User: Here is a nanobody designed against bacterial stringent starvation protein A. How does it sit on its target?

Target: MLELYHASGSLCSQKVKLVLAEKNLEWKSHPLNLLTFENLQPSYIQLNSKGVVPTLIHNDKVITDSAIIIRYLDEQFLHPKLTPAEPAFVEKMSYWIGLQDKFPMVELIYGNFRGIEGLVLRRSVQIKERLIPKLMQANSGLKEQYAAKLKDVNQLNSTIRNAKEIESINAKIEPLLEQLDEQLRQTDWLCGTTYSLADTVWTAVLNWLDELKFGYLWADNKHPALRAYFNRLKARPSFITAIKSDEMPLPMILAGLRRIFLSI

Starting design: EVQLVESGGGLVQPGGSLTLSCAASGFTSDILVTAWYRQAPGKKRELVAYIFLDGSIGYMKSVKGRFTISRDNAKNSVYLQMNSLRAEDTAVYYCAALVRRRLRSYWGQGTLVTVSS

Here is the predicted structure of the unmutated complex.
């Protein structure tokens, strides 16, 4: 019995959902409303001490961190196998996954939206800065977890308010895409002739870059191998299931917007 | 798809008034929040006022008490009544709508407000 705590639009949740879809696995859904801060409730912090999604539960085993979760799923469920057979391609898989893990996608997303959605995201960070100290005070047994979360939230707020830091992050996108395009001129997938966990990770990333209007970086004559690759990724049934159909129910949206706007 | 068209901009003297209109068309039932933004020359676009689906309203500090946002559901229109206008209110004013689908904003093309003697 697989269970997943996740949120719509969460990049890390999407990585796991892509693997679940590629393996045609059934799972019990536990959607969290990040705009009403369900990820900060004491009961969730006890499952995921960093207060982030996703969290996988498999037969009483609690697994956190999307990179660990997707490897766990591929080890436990072999059809299809999403890890290459050849050791050299396994090393490439680890490289591509690690490259994405080090890239500050949260800062990129929160820092590049300038409309009402950007307002919602920035206000949510400000609310968390005020909420977490209260949760710490009320939950002394979780003080260290909340203290660490507060530090992360403060750093995020600082980064997304600093235009030079966001410009520096944005400037790193094209060199990153050039690495992908160079590999994809040689192979159809990042790790050779077969689709792997690296491709599930980069599906979520490329979709978010497209949502953030960075698609011009693979338009026209720019990075044509990458463009063809992204089209192949979008054509997979898992993309529809895990990405396109990944929408928050209207009641959750309305509750979140009321929480964000009324707390001002 | 949601489409937004602003109107009502123009030249006005300090202390004067203008009413901006934002007419929405397309899938207007998906609109959750409508907001006015403005962008002065050489500055970043900034939020001015917003109106939420349930009628809740907010303003930036510098316009509070001078500007009023309102909505006419029959006309699918949102208005910004701007009173006691100042030189620093000179900007292109944009209407934006937050739409349910993926929670993204749609924008109008803008209307220029010039406050000058």
């Amino acid at each position: 019995m697989l269970e997943l705590y996740h949120a719509s639009g969460s990049l890390c949740s999407q990585k796991v959902k892509l693997v679940l879809a590629e393996k045609n696995l059934e799972w019990k859904s536990h959607p969290l409303n990040l705009l009403t801060f369900e990820n900060l409730q004491p009961s969730y912090i006890q499952l995921n001490s960093k207060g982030v999604v996703p969290t996988l539960i498999h037969n009483d085993k609690v697994i956190t961190d999307s990179a660990i979760i997707i490897r766990y799923l591929d080890e436990q469920f072999l059809h299809p196998k999403l890890t290459p057979a050849e050791p050299a391609f396994v090393e490439k898989m680890s490289y591509w996954i690690g490259l994405q893990d080090k890239f500050p996608m949260v800062e990129l997303i929160y820092g590049n939206f300038r409309g009402i959605e950007g307002l919602v995201l920035r206000r949510s960070v400000q609310i968390k800065e005020r909420l977490i100290p209260k949760l710490m005070q009320a939950n002394s047994g979780l003080k260290e977890q909340y203290a660490a979360k507060l530090k992360d939230v403060n750093q995020l707020n600082s980064t997304i308010r600093n235009a030079k830091e966001i410009e520096s992050i944005n400037a790193k996108i094209e060199p990153l895409l050039e690495q992908l395009d160079e590999q994809l001129r040689q192979t159809d997938w990042l790790c050779g002739t077969t689709y792997s966990l690296a491709d599930t990770v980069w599906t979520a990333v490329l979709n978010w870059l497209d949502e953030l209007k960075f698609g011009y970086l693979w338009a026209d004559n720019k990075h044509p191998a990458l463009r063809a690759y992204f089209n192949r990724l979008k054509a997979r049934p898992s993309f529809i299931t895990a990405i396109k159909s990944d929408e928050m129910p209207l009641p959750m949206i309305l509750a979140g917007l009321r929480r964000i706007f009324l707390s001002i | 798809e949601v489409q937004l068209v602003e109107s009502g901009g123009g030249l006005v003297q300090p202390g004067g008034s203008l009413t901006l209109s934002c007419a929405a068309s397309g899938f207007t039932s998906d609109i959750l929040v409508t907001a006015w933004y403005r962008q002065a020359p050489g500055k970043k676009r900034e939020l001015v006022a917003y109106i939420f689906l349930d009628g809740s309203i907010g303003y930036m500090k510098s316009v509070k008490g001078r500007f009023t946002i309102s909505r006419d559901n029959a006309k699918n229109s949102v208005y910004l009544q701007m009173n006691s206008l100042r030189a620093e209110d000179t900007a292109v004013y944009y209407c934006a709508a937050l739409v349910r689908r993926r929670l993204r904003s749609y924008w109008g093309q803008g209307t220029l407000v010039t406050v000058s003697s």

Model: All structures and binding outcomes here are computed, not measured. The binder's CDR1 and CDR2 loops meet a helical stretch carrying target Leu257, Arg258 and Phe261. Binder Ala35, Tyr37, Ala96 and Leu98 gather around target Ile116, while CDR3 also makes polar contacts with target Glu117 and Glu211.

User: Binder Phe52 rests on target Leu257 and Arg258, and binder Ala97 grazes target Ile116. Would Phe52→Leu/Ala97→Pro be a gain or a loss for binding?

Model: A predicted loss, so the starting design remains the current lead. Both positions keep their contacts, but binder Leu103 leaves target Ile253 and binder Arg104 leaves target Trp208. Proline may distort CDR3, though this mutant cannot separate the two mutations.

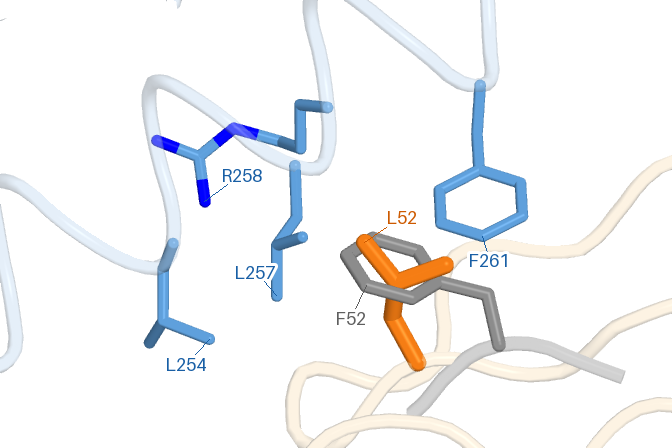
Phe52→Leu beside target Leu257, Arg258 and Phe261, with the old side chain gray, the new one orange and target residues blue. Dashes in these pictures mark polar contacts in a single prediction; the description keeps to bonds found in a majority of the models.

User: Binder Arg102 forms a salt bridge with target Glu211. Rate Arg102→Lys: helps, hurts, or neutral?

Model: It is predicted to help, and joins the current lead. Lysine instead hydrogen-bonds to the backbone of target Ile243 and Asp246. Its compact charged tip may fit there more easily.

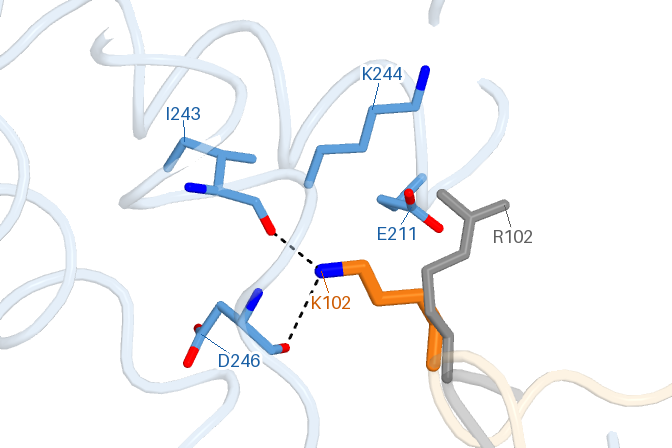
Arg102→Lys near target Glu211, Ile243 and Asp246.

User: Binder Ser105 hydrogen-bonds to target Glu117 and the backbone of target Ile116. If we introduced Ser105→Lys, should we expect the binder to improve?

Model: No, expect a steep decline. No reliable bound arrangement emerges, so the new contacts are unknown. Lysine is probably too long to reproduce serine's close-range hydrogen bonds.

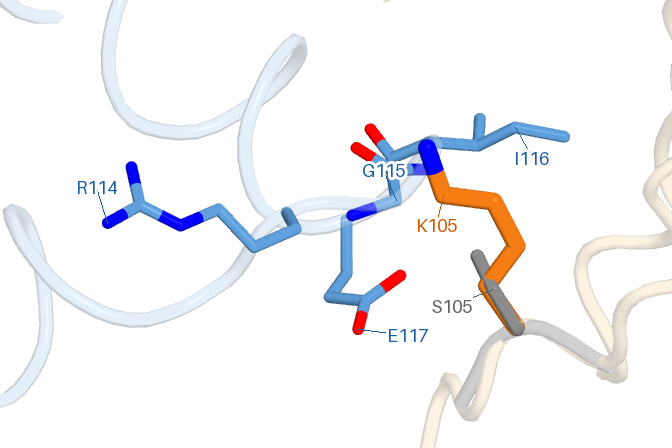
Ser105→Lys overlaid on the earlier design's pose, near target Gly115, Ile116 and Glu117.

User: Binder Asp54 and Arg104 form salt bridges with target Arg258 and Glu211, respectively. Can you tell me whether Asp54→Glu/Arg104→Glu damages the interface?

Model: Yes, predicted binding suffers badly. Binder Glu54 keeps its bridge, but binder Glu104 pairs with target Lys213, and binder Leu103 loses target Ile253. Reversing the charge may pull CDR3 out of place, although the longer acid at position 54 could share the blame.

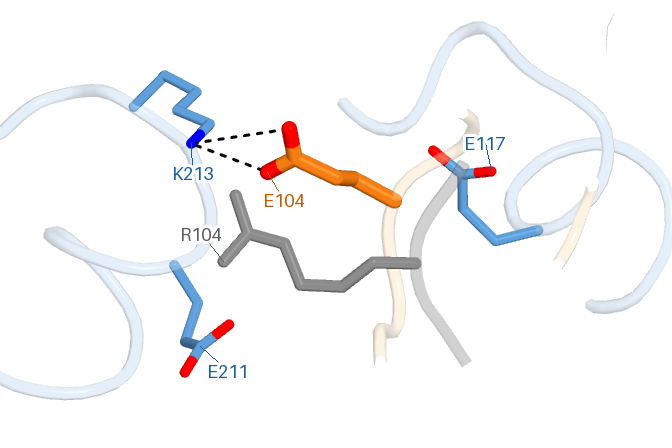
Arg104→Glu among target Glu117, Glu211 and Lys213.

User: I only have budget for mutants that improve binding. Does Ser105→Leu, replacing the serine bonded to target Ile116 and Glu117, qualify?

Model: It doesn't; predicted binding drops sharply, and the binder cannot be placed with confidence. Leucine adds bulk and has no hydroxyl, which probably suits this polar spot poorly.

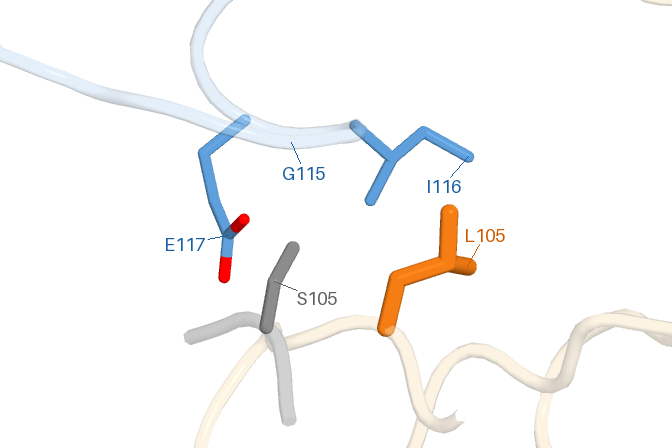
Ser105→Leu beside target Gly115, Ile116 and Glu117.

User: Binder Leu32 lies against target Leu257. Would changing it along with that serine, as Leu32→Val/Ser105→Leu, be a gain or a loss?

Model: A large predicted loss, again without a dependable structure. Ser105→Leu alone already does comparable harm, so this says little about valine.

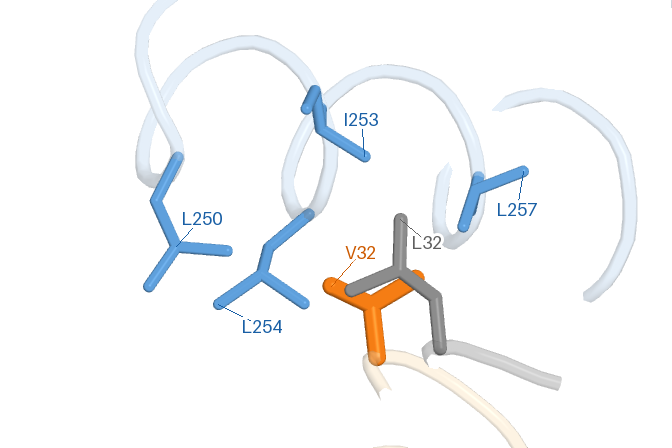
Leu32→Val near target Leu250, Ile253, Leu254 and Leu257.

User: Binder Lys102 bonds to the backbone of target Ile243 and Asp246. Does Lys102→Gln help, hurt, or make no difference?

Model: It is predicted to hurt, so lysine stays. Glutamine only brushes target Glu211 and Ile243. Shorter and uncharged, it seems unable to replace either lysine's hydrogen bonds or arginine's salt bridge.

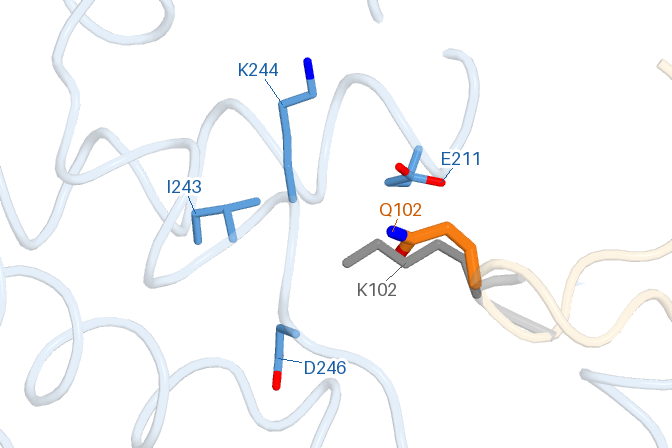
Lys102→Gln near target Glu211, Ile243 and Asp246.

User: Binder Leu103 touches target Ile253. With Leu103→Phe, should we expect improvement?

Model: No, expect no meaningful change, and the current lead stands. The ring lies against target Glu117, Val120 and Leu257, while binder Arg100 picks up target Ile253. The exchange appears to be roughly even.

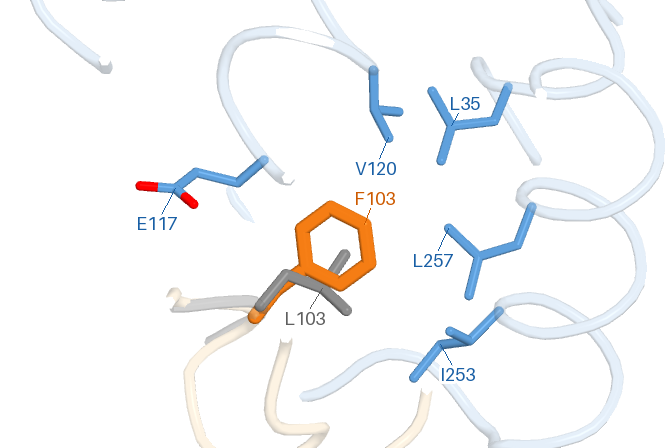
Leu103→Phe among target Glu117, Val120, Ile253 and Leu257.

User: Binder Ser56 touches target Leu262, with binder Leu103 still on target Ile253. Would Ser56→Phe/Leu103→Phe damage the interface?

Model: No, it is predicted to benefit binding, and both mutations enter the current lead. Binder Phe56 covers target Arg258 and Leu262, and binder Phe103 meets target Glu117 and Leu257. Elsewhere, binder Leu32 and Leu53 gain hydrophobic contacts and binder Arg100 forms a salt bridge with target Glu247, while binder Ala35 loses target Ile116 and binder Arg104 loses its bridge.

Since Leu103→Phe alone is neutral, the gain probably comes from Phe56 burying more surface than serine can, perhaps in cooperation with Phe103.

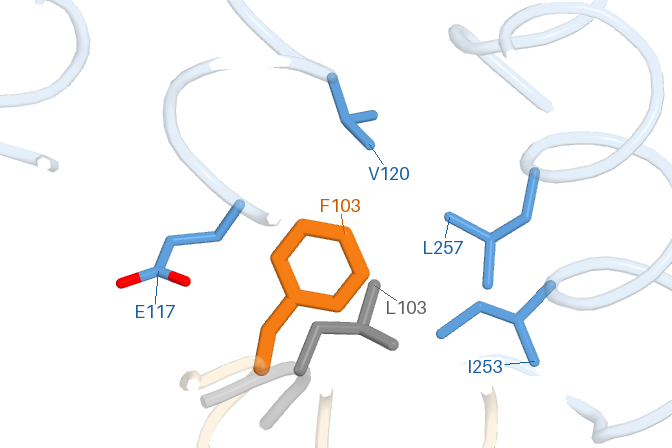
Leu103→Phe beside target Glu117, Val120, Ile253 and Leu257.

User: Binder Phe52 now contacts target Leu257, Arg258 and Phe261. Does Phe52→Leu qualify for my improvements-only budget?

Model: It qualifies; predicted binding goes up, making this the current lead. Leucine keeps those partners. Binder Tyr50 gains a hydrogen bond to the backbone of target Phe261, binder Val33 reaches target Ile116, and binder Leu53 moves from target Leu250 to Leu254. The smaller side chain may let its neighbours settle closer. The earlier loss involving this mutation could reflect the accompanying proline or the different surrounding sequence.

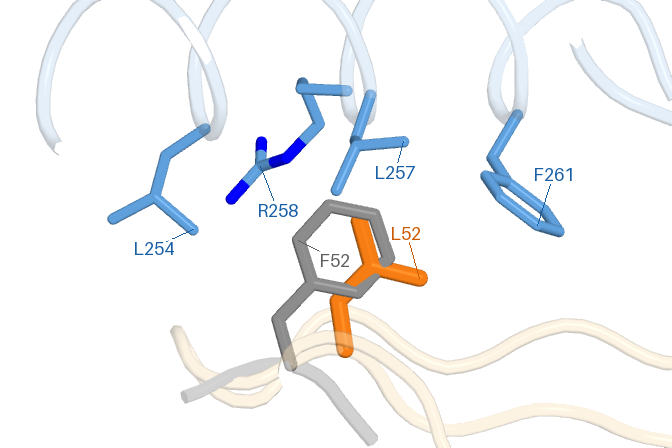
Phe52→Leu beside target Leu254, Leu257, Arg258 and Phe261.

User: Binder Leu32 touches target Ile253 and Leu257, and binder Leu98 nestles against target Ile116, Glu117 and Leu257. Is Leu32→Tyr/Leu98→Arg a gain or a loss?

Model: A heavy predicted loss, with no trustworthy placement of the binder. Arginine brings charge into a largely hydrophobic junction, and tyrosine may crowd the target helix. Either could be responsible.

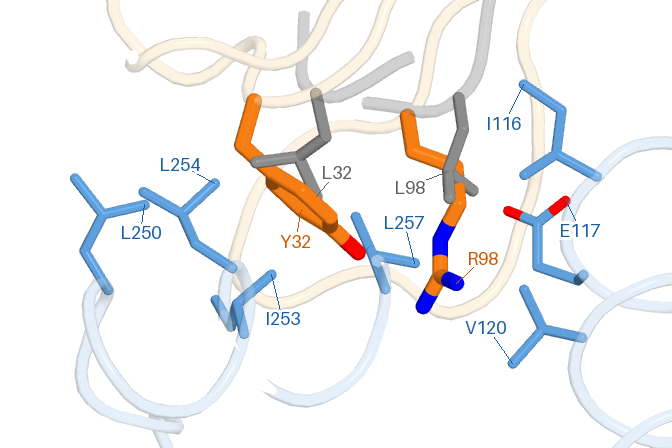
Leu32→Tyr/Leu98→Arg near target Ile116, Glu117, Ile253 and Leu257.

User: In the current lead, binder Lys102 now pairs with target Glu211. Rate Lys102→Arg: helps, hurts, or neutral?

Model: Neutral in the prediction, so lysine is kept. Arginine makes the same salt bridge, suggesting that lysine's earlier advantage depends on the rest of the design.

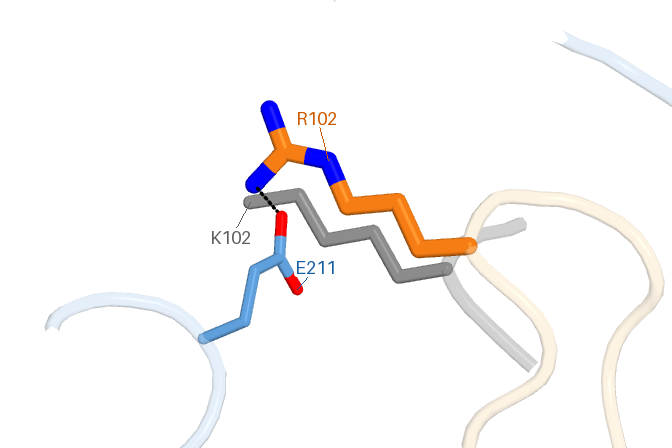
Lys102→Arg beside target Glu211.

User: Alongside that bridge, binder Ser105 touches target Gly115 and bonds to target Ile116 and Glu117. Should we expect Lys102→Arg/Ser105→Leu to improve the binder?

Model: No, expect a large decline. The binder shifts: its Leu105 touches target Ile116 without hydrogen bonding, and its Arg102 merely skims target Glu117. CDR2 gains contacts with target Leu250 and Leu254, but binder Val33 and Tyr37 leave target Ile116, and binder Tyr50 loses its hydrogen bond. With arginine neutral alone, replacing serine is the likely cause.

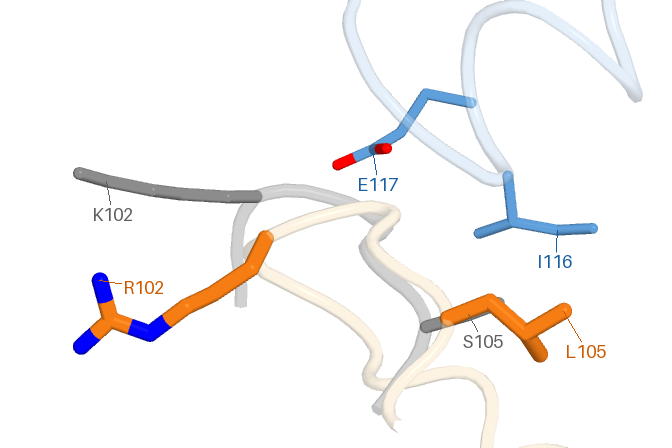
Lys102→Arg/Ser105→Leu near target Ile116 and Glu117, with the previous binder overlaid on the mutant's pose.

User: Binder Leu53 rests on target Leu254, and the serine's contacts are as before. Could you tell me whether Leu53→Val/Ser105→Asp damages the interface?

Model: Yes, binding is expected to suffer. Valine still meets target Leu254. Aspartate hydrogen-bonds to the backbone of target Gly115 and Ile116, but puts negative charge beside target Glu117. Repulsion is a plausible cause, though valine's effect is not isolated.

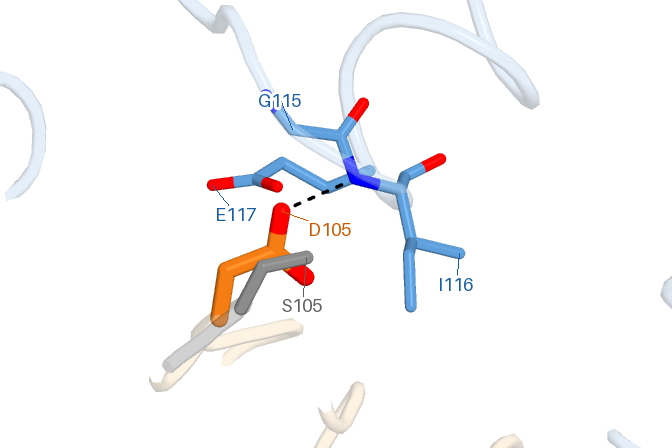
Ser105→Asp beside target Gly115, Ile116 and Glu117.

User: Which design ranks best overall?

Model: The one carrying Phe52→Leu/Ser56→Phe/Arg102→Lys/Leu103→Phe. It is predicted to bind far better than the start, with a confidently modelled interface.

Its sequence: EVQLVESGGGLVQPGGSLTLSCAASGFTSDILVTAWYRQAPGKKRELVAYILLDGFIGYMKSVKGRFTISRDNAKNSVYLQMNSLRAEDTAVYYCAALVRRKFRSYWGQGTLVTVSS

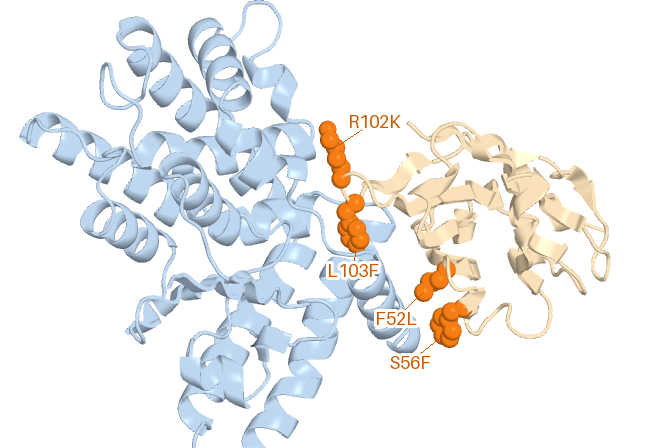
The whole final complex, with the target pale blue, the binder pale orange and side chains that differ from the start as orange spheres.

User: What does this target want from a binder?

Model: The predictions favor hydrophobic coverage of two neighbouring patches. Binder Val33, Ala35, Tyr37, Ala96 and Leu98 enclose target Ile116. Binder Leu32, Tyr50, Leu53 and Arg100 line the helical stretch from target Leu250 to Leu262, where leucine at binder position 52 and phenylalanine at 56 work well together, and binder Asp54 pairs with target Arg258.

In CDR3, they favor serine at 105, small and able to hydrogen-bond to target Ile116 and Glu117. Every mutant replacing it fares worse. Position 102 prefers a positive charge, while 103 accepts leucine or phenylalanine.

They argue against bulk at binder position 105. On the less certain evidence of paired mutations, they also discourage acids at 104 or 105, proline at 97, and tyrosine at 32 together with arginine at 98.